# Side-chain replacements in a nanobody against a Bacillales methyltransferase

Target, a methyltransferase from Bacillales: MLADNGIFIFDTRFPSKEELIQPSTEEYWTSVSDEKGRKCDLYTEMTYDSIQQIQHYITTRRFYEDDMQVEELKTTIDLRYTYPQELERLLVVNGFELLHIYNDWEGNELGEDCYSMVVVCRKKK

Starting nanobody (both chains numbered sequentially): EVQLVESGGGLVQAGESLRLSCAASGSLSSFRQLGWYRQPPGKQREGVAAIPGGIFTIYAESVKGRFAISKANAKNTVYLQMNSLRPEDTAVYYCKVIRGGGRYWGQGTQVTVSS

In silico complex, binder last:
Amino acid sequence: MLADNGIFIFDTRFPSKEELIQPSTEEYWTSVSDEKGRKCDLYTEMTYDSIQQIQHYITTRRFYEDDMQVEELKTTIDLRYTYPQELERLLVVNGFELLHIYNDWEGNELGEDCYSMVVVCRKKK
Amino acid sequence: EVQLVESGGGLVQAGESLRLSCAASGSLSSFRQLGWYRQPPGKQREGVAAIPGGIFTIYAESVKGRFAISKANAKNTVYLQMNSLRPEDTAVYYCKVIRGGGRYWGQGTQVTVSS
Repeated sequence: MLADNGIFIFDTRFPSKEELIQPSTEEYWTSVSDEKGRKCDLYTEMTYDSIQQIQHYITTRRFYEDDMQVEELKTTIDLRYTYPQELERLLVVNGFELLHIYNDWEGNELGEDCYSMVVVCRKKK
Repeated sequence: EVQLVESGGGLVQAGESLRLSCAASGSLSSFRQLGWYRQPPGKQREGVAAIPGGIFTIYAESVKGRFAISKANAKNTVYLQMNSLRPEDTAVYYCKVIRGGGRYWGQGTQVTVSS
């Protein structure tokens, strides 16, 4: 986080409609061998829960013996998206004043087709 | 739409370090995944390090503890610090990002590690 003269600036993903409705696609990431010498293929995918406003980042490990899948393990990281008005209310409740939201670090204005927010706020005295 | 430019590759001796940079034409926060891949000679491209969701880092087991992925959001740049390099790390290294449904790759930078 950037802090200077009581102003805090941070970025986060903008929850645009287009970004949030993208279908999840499992993608191969890499292959490794485990301690038993089994081939382990790693896959990643991302899904979105619109009710909870949570994006799930899923890593799937598939283990093989003689080209037969023998085990599968999944791990997940959950990240909440926060809409701009919701973000402002959260900032106010936590003693901050929202000054501006930009699309990027270059100061372009936030709009419907943006994918990120750069949030400028100040702690209330 | 998204342009990526890798730099920092080169020829080094085993045990040395290199730092790769990937300059993006857009905000790093706009990417739901950022990462580095490599293609060793005669082999298929494989994942090396990634930051899914922009927060959590994952690494291939072959580089864990030696490589570190990081980013500078204000500079729209992703880095890969590669320490204790080995000849088997020789590869073309690619930056990749995902935004929306699009997957974007850089042109790659050659890393060659001599024994």

All structures and effects on binding described here are computed predictions, not measurements.

## Pro52→Ile

This mutant was predicted to bind better than the starting design and became the running best. Binder position 52, in CDR2, rested against the target's Tyr57 before and after, while binder Gln33 lost contact with target Met46. The branched, nonpolar isoleucine may cover the aromatic ring more effectively than proline.

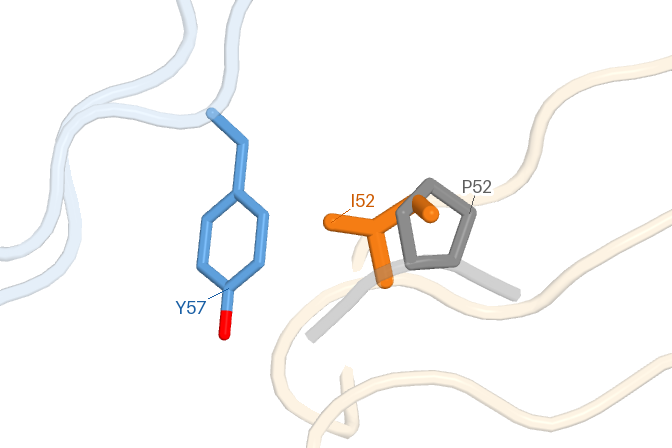
Pro52→Ile beside target Tyr57, with the old side chain gray, the new one orange and target residues blue. Here and below, any dashes link polar atoms that lie close in one sampled model; the text follows the consensus of the predictions, so the two can differ.

## Ile55→Phe and Ile58→Tyr

Predicted binding was far worse than for the running best. These CDR2 isoleucines had lain against the target's Leu79 and Trp29, respectively. With two aromatic rings in their place, the nanobody could not be positioned reliably. Crowding is plausible, but neither replacement can be singled out.

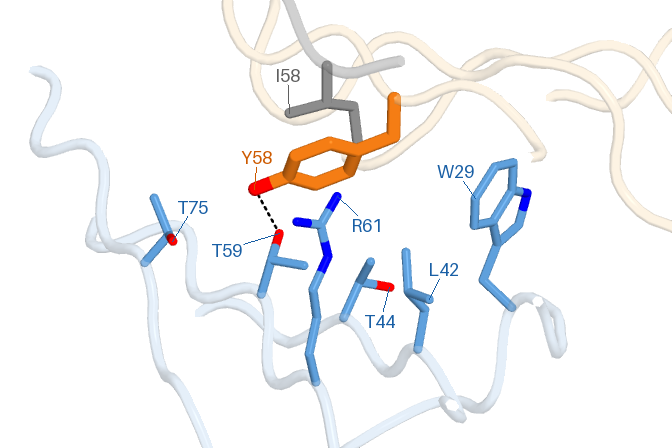
Ile58→Tyr with target Trp29, Thr59 and neighboring residues.

## Ser30→Asn

The mutant was predicted to bind far worse. In CDR1, asparagine kept serine's contact with target Tyr115 and added a hydrogen bond to its backbone. Binder Tyr37 also gained a hydrogen bond to target Trp29. These contacts do not explain the decline.

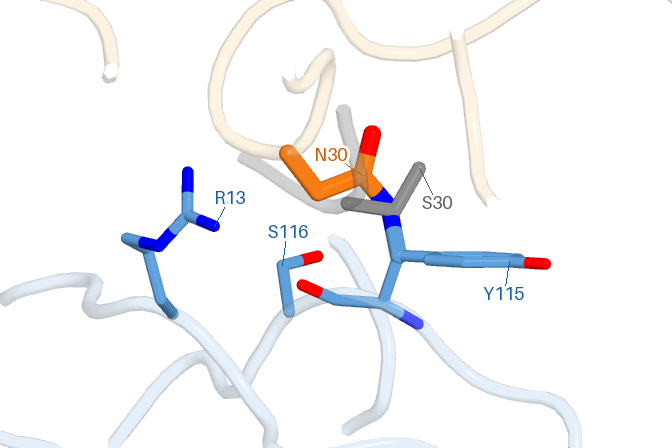
Ser30→Asn with target Arg13, Tyr115 and Ser116.

## Gly53→Pro

Proline here made predicted binding far worse. The CDR2 glycine had only grazed the target's Arg13, Tyr57, Leu79 and Tyr81, and the mutant yielded no trustworthy model of the complex. Glycine needs little room and allows backbone angles that proline forbids, and either property could matter here.

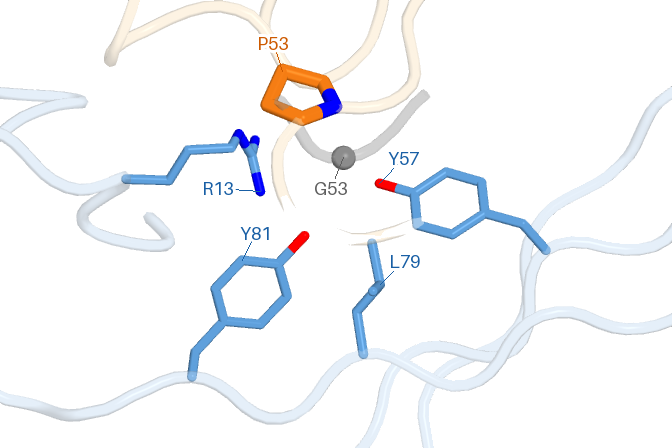
Gly53→Pro, laid onto the earlier design's pose, with target Arg13, Tyr57, Leu79 and Tyr81.

## Ser29→Tyr and Tyr59→Leu

Together these were predicted to bind far worse. Binder Ser29, in CDR1, had touched target Thr12 and hydrogen-bonded through its backbone to target Arg13. Tyrosine spread across more of the target and bonded to Asp11 instead. In CDR2, Leu59 lost the old tyrosine's faint contact with target Trp29.

The backbone hydrogen bond between binder Gly47 and target Trp29 also disappeared. The new contacts may have come at the expense of the wider fit, though either replacement could be responsible.

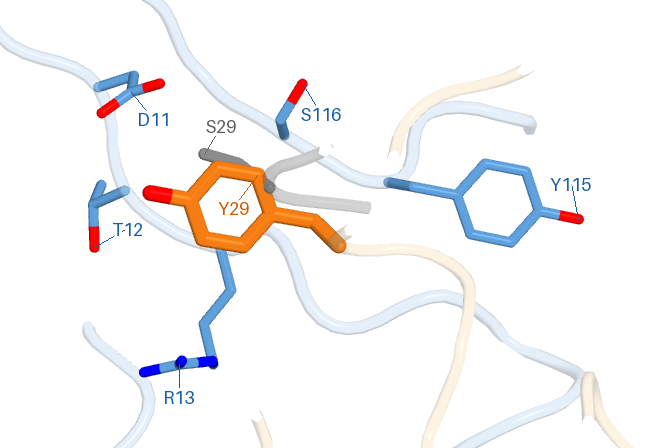
Ser29→Tyr with target Asp11, Thr12, Arg13, Tyr115 and Ser116.

## Gly53→Glu

This mutant was predicted to bind worse. Where glycine had made little contact, glutamate formed a salt bridge with target Arg13, hydrogen-bonded to target Tyr57 and Tyr81, and pressed against target Leu79. The contacts alone would suggest a gain. Perhaps enclosing a charged group, or restricting the loop's backbone, cost more than they returned.

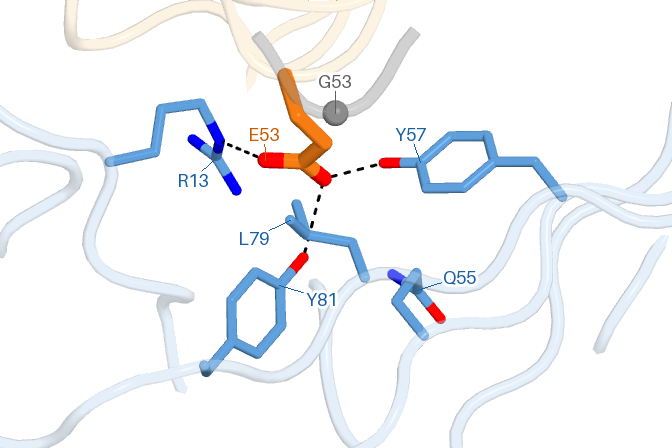
Gly53→Glu with target Arg13, Tyr57, Leu79 and Tyr81.

## Ser30→Arg and Ile58→Arg

The double mutant was predicted to bind far better and became the running best, carrying Ile52 forward. Binder Arg30 lay against target Tyr115, as serine had. Binder Arg58 kept the contact with target Trp29 and added a hydrogen bond to target Thr59. Arginine can suit such sites because its long stem can lie along an aromatic ring while its tip donates hydrogen bonds.

The nanobody also settled differently. Its Arg32 gained hydrogen bonds to the backbone of target Glu19 and Ile21, plus contact with target Tyr57, while its Gly47 and Asn73 lost bonds to target Thr30 and Asp11, respectively. The benefit may owe much to this rearrangement and cannot be assigned to either arginine alone.

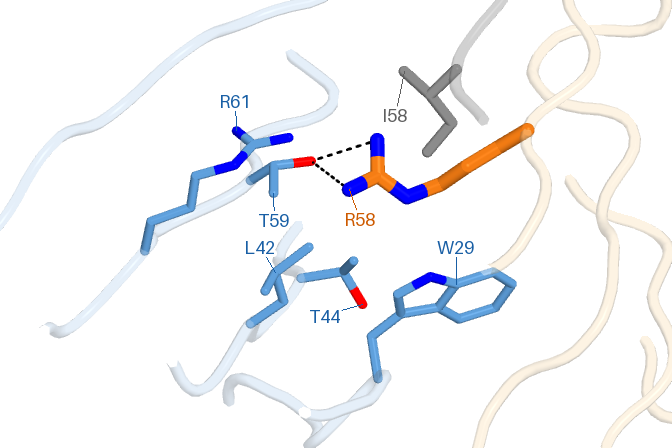
Ile58→Arg with target Trp29, Thr59 and neighboring residues.

## Arg103→His

Against the new running best, predicted binding was worse. This CDR3 arginine had touched target Pro23, hydrogen-bonded to target Thr25 and formed a salt bridge with target Glu27. Histidine retained only the proline contact. Being shorter and mostly uncharged, it probably could not sustain the polar network.

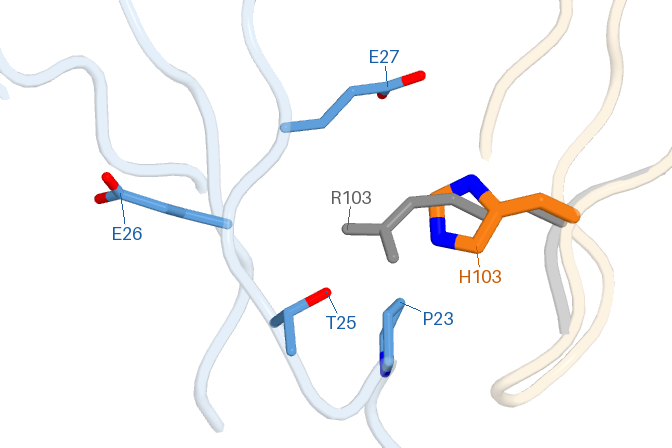
Arg103→His with target Pro23, Thr25, Glu26 and Glu27.

## Gly53→Arg and Ile55→Asn

These replacements gave far worse predicted binding. Unlike glycine, binder Arg53 reached target Glu19 to form a salt bridge and bonded to the backbone of target Tyr115. Binder Asn55 lost isoleucine's light touch on target Leu79, and binder Ser29 lost its backbone bond to target Arg13. Filling position 53 may have disturbed neighboring contacts, although the polar asparagine could also have contributed.

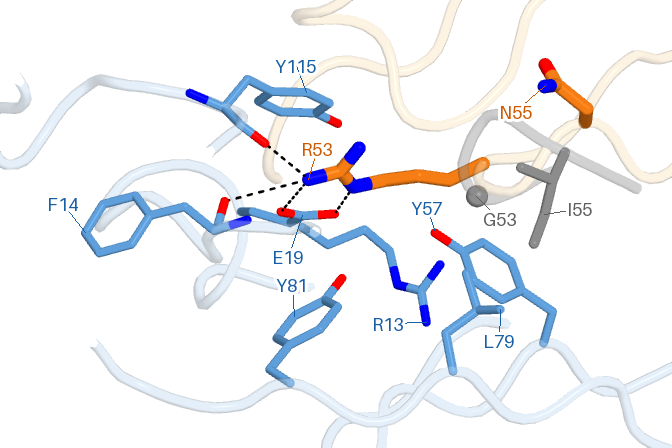
Gly53→Arg and Ile55→Asn with target Arg13, Glu19, Leu79 and Tyr115.

## Gly53→Ala and Lys96→Met

This pair was predicted to bind far worse. Binder Ala53 only brushed target Arg13 and Tyr57. In CDR3, neutral methionine gave up lysine's salt bridge with target Glu27 and found no lasting partner. The nanobody moved, losing contacts made by its Ser29, Arg30 and Arg32. Both the missing charge and the added methyl group are plausible causes.

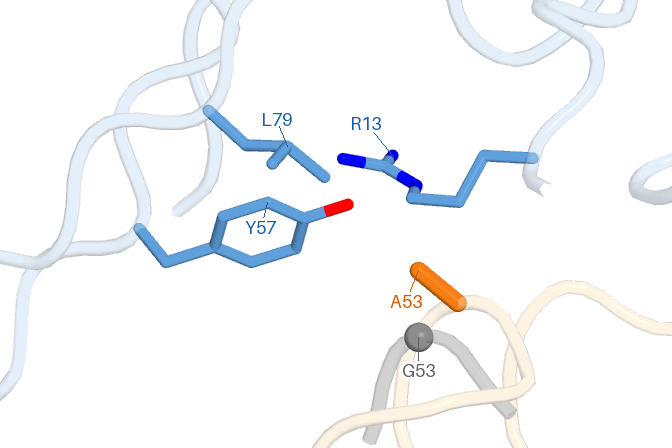
Gly53→Ala with target Arg13, Tyr57 and Leu79.

## Arg58→His and Gly101→Phe

Predicted binding became far worse, with no dependable placement of the nanobody. Binder Arg58 had engaged target Trp29 and Thr59, while Gly101 in CDR3 had skimmed the target loop from Ile21 to Pro23. Histidine may lack the necessary reach, or phenylalanine may crowd that loop.

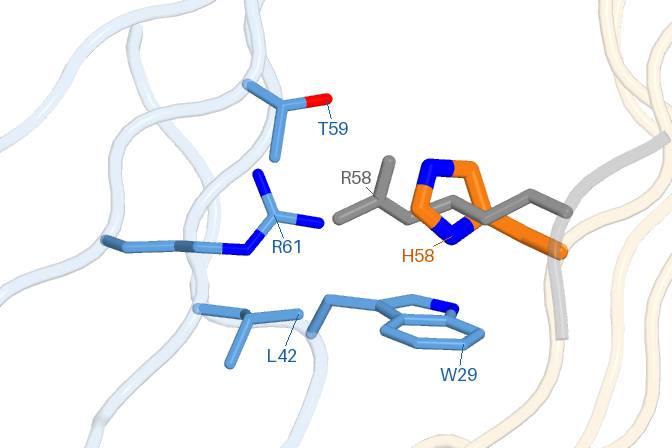
Arg58→His with target Trp29, Leu42, Thr59 and Arg61.

## Arg32→Gly

Removing this CDR1 side chain was predicted to make binding worse. The arginine had hydrogen-bonded to the target's Gln22 and Gln55 and the backbone of its Glu19 and Ile21, while lying against its Met46 and Tyr57. Glycine kept only glancing contacts, and binder Ser29, Arg30 and Gln33 lost interactions too. Arg32 therefore appeared to help hold CDR1 in place.

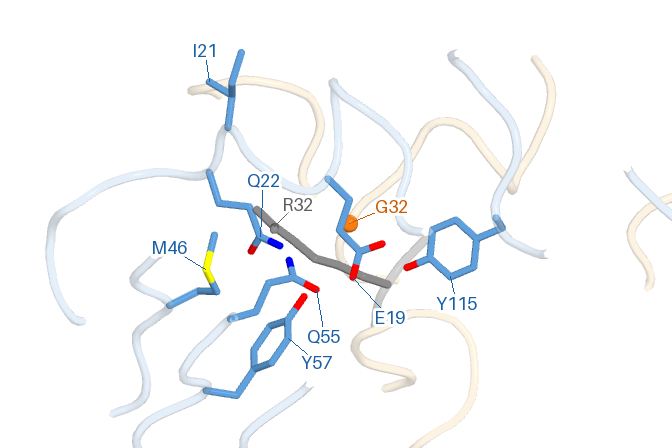
Arg32→Gly with target Glu19, Ile21, Gln22, Met46, Gln55 and Tyr57.

## Ile52→Leu and Gly53→Arg

The mutant was predicted to bind far worse. Both binder positions had faced target Tyr57, but the altered complex was too uncertain to interpret. Leucine's different branching may have mattered, though the decline was also consistent with the earlier replacements of Gly53.

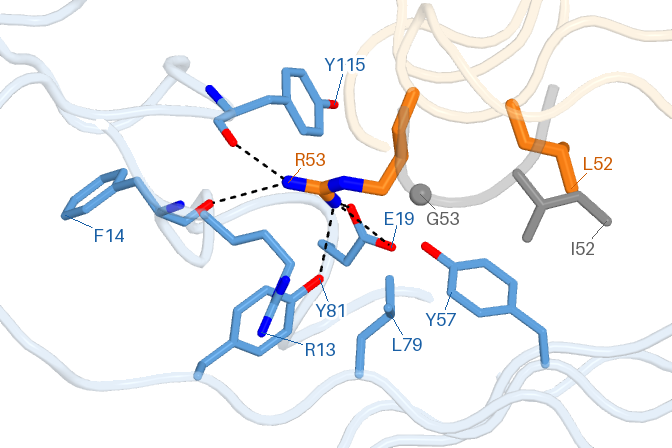
Ile52→Leu and Gly53→Arg with target Arg13, Glu19, Tyr57 and Leu79.

## Arg30→Leu and Arg58→Asn

Replacing both arginines left predicted binding far worse. Binder Leu30 made only marginal contact with target Tyr115, and binder Asn58 stayed against target Trp29 without bonding to Thr59. The nanobody repositioned, and its Arg32 lost both bonds to the target's backbone. This supported the value of the arginine pair without separating their contributions.

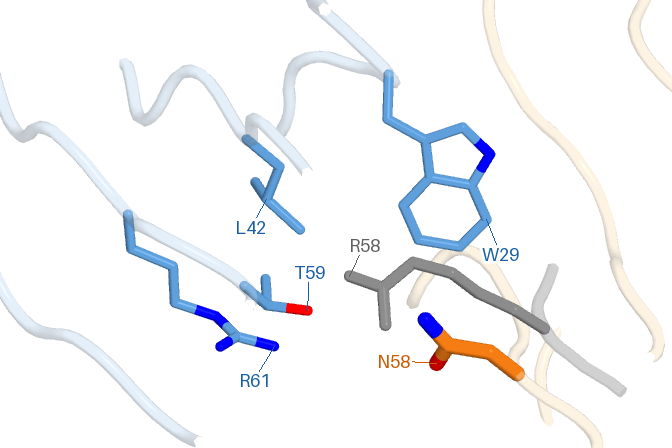
Arg58→Asn with target Trp29, Leu42, Thr59 and Arg61.

## Ala50→Tyr

Tyrosine at this CDR2 position was predicted to bind worse. It kept alanine's contact with target Trp29 and also reached target Thr44. However, binder Tyr37 lost its hydrogen bond to target Glu27, and binder Arg32 traded its bonds to the target's backbone for a salt bridge with Glu19. The larger ring may have nudged the interface out of its preferred fit.

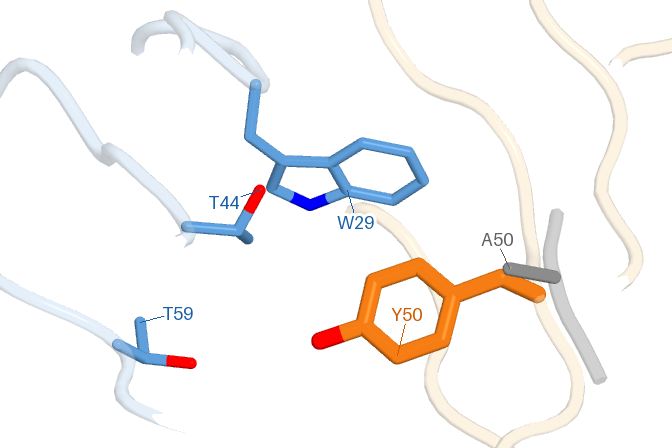
Ala50→Tyr with target Trp29, Thr44 and Thr59.

## Gly53→Ala and Ile55→Val

These modest changes produced far worse predicted binding. Binder Ala53 sat more firmly than glycine against target Arg13 and Tyr57, while the shorter Val55 no longer reached target Leu79. Binder Ser29 and Arg32 lost hydrogen bonds involving the backbone. Even a methyl group may be too much at position 53, though valine's share was not isolated.

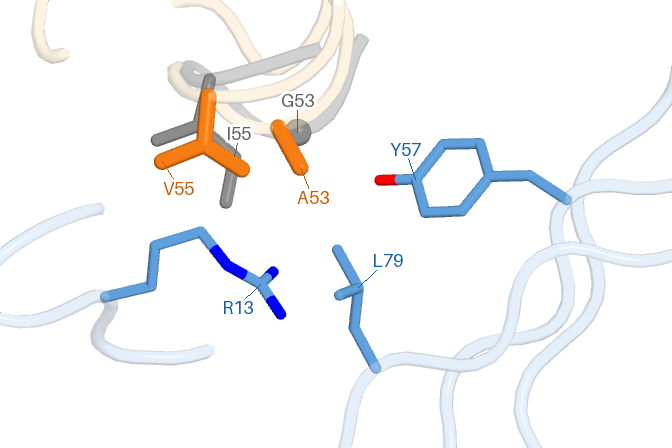
Gly53→Ala and Ile55→Val with target Arg13, Tyr57 and Leu79.

## What this target wants from a binder

The best design combined Pro52→Ile, Ser30→Arg and Ile58→Arg. It had a confidently modelled interface and was predicted to bind far better than the starting nanobody.

Final sequence: EVQLVESGGGLVQAGESLRLSCAASGSLSRFRQLGWYRQPPGKQREGVAAIIGGIFTRYAESVKGRFAISKANAKNTVYLQMNSLRPEDTAVYYCKVIRGGGRYWGQGTQVTVSS

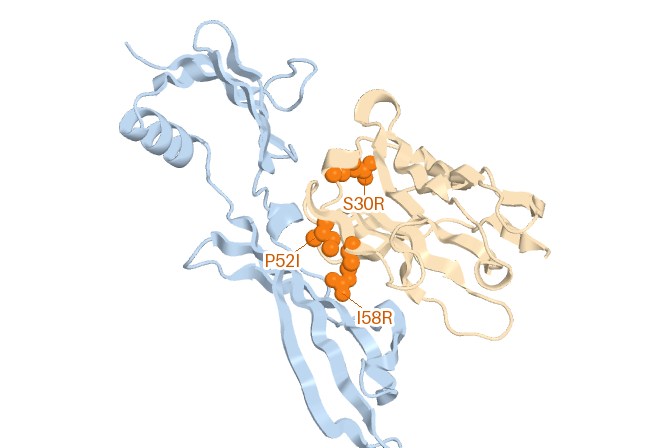
The final complex, with the target pale blue, the binder pale orange and side chains that differ from the start as orange spheres.

The predictions favor long, positively charged binder side chains: Arg32 at the target's loop around Ile21, Arg103 at target Glu27, and the Arg30 and Arg58 pair against target Tyr115 and Trp29. Binder Lys96 also bridged to Glu27, though it was never replaced alone. They also favor nonpolar Ile52 against target Tyr57 and small Ala50 beside target Trp29. Binder Tyr37, Glu46, Gly47, Phe56 and Ile98 supplied further modelled contacts but went untested.

The predictions argue against shortening those arginines, placing asparagine at binder position 30, or giving position 53 any of the side chains tried in place of glycine. Every mutant that introduced phenylalanine or tyrosine also fared worse, though most carried a second replacement. Above all, they favor preserving the overall fit, since new local contacts repeatedly accompanied weaker predicted binding.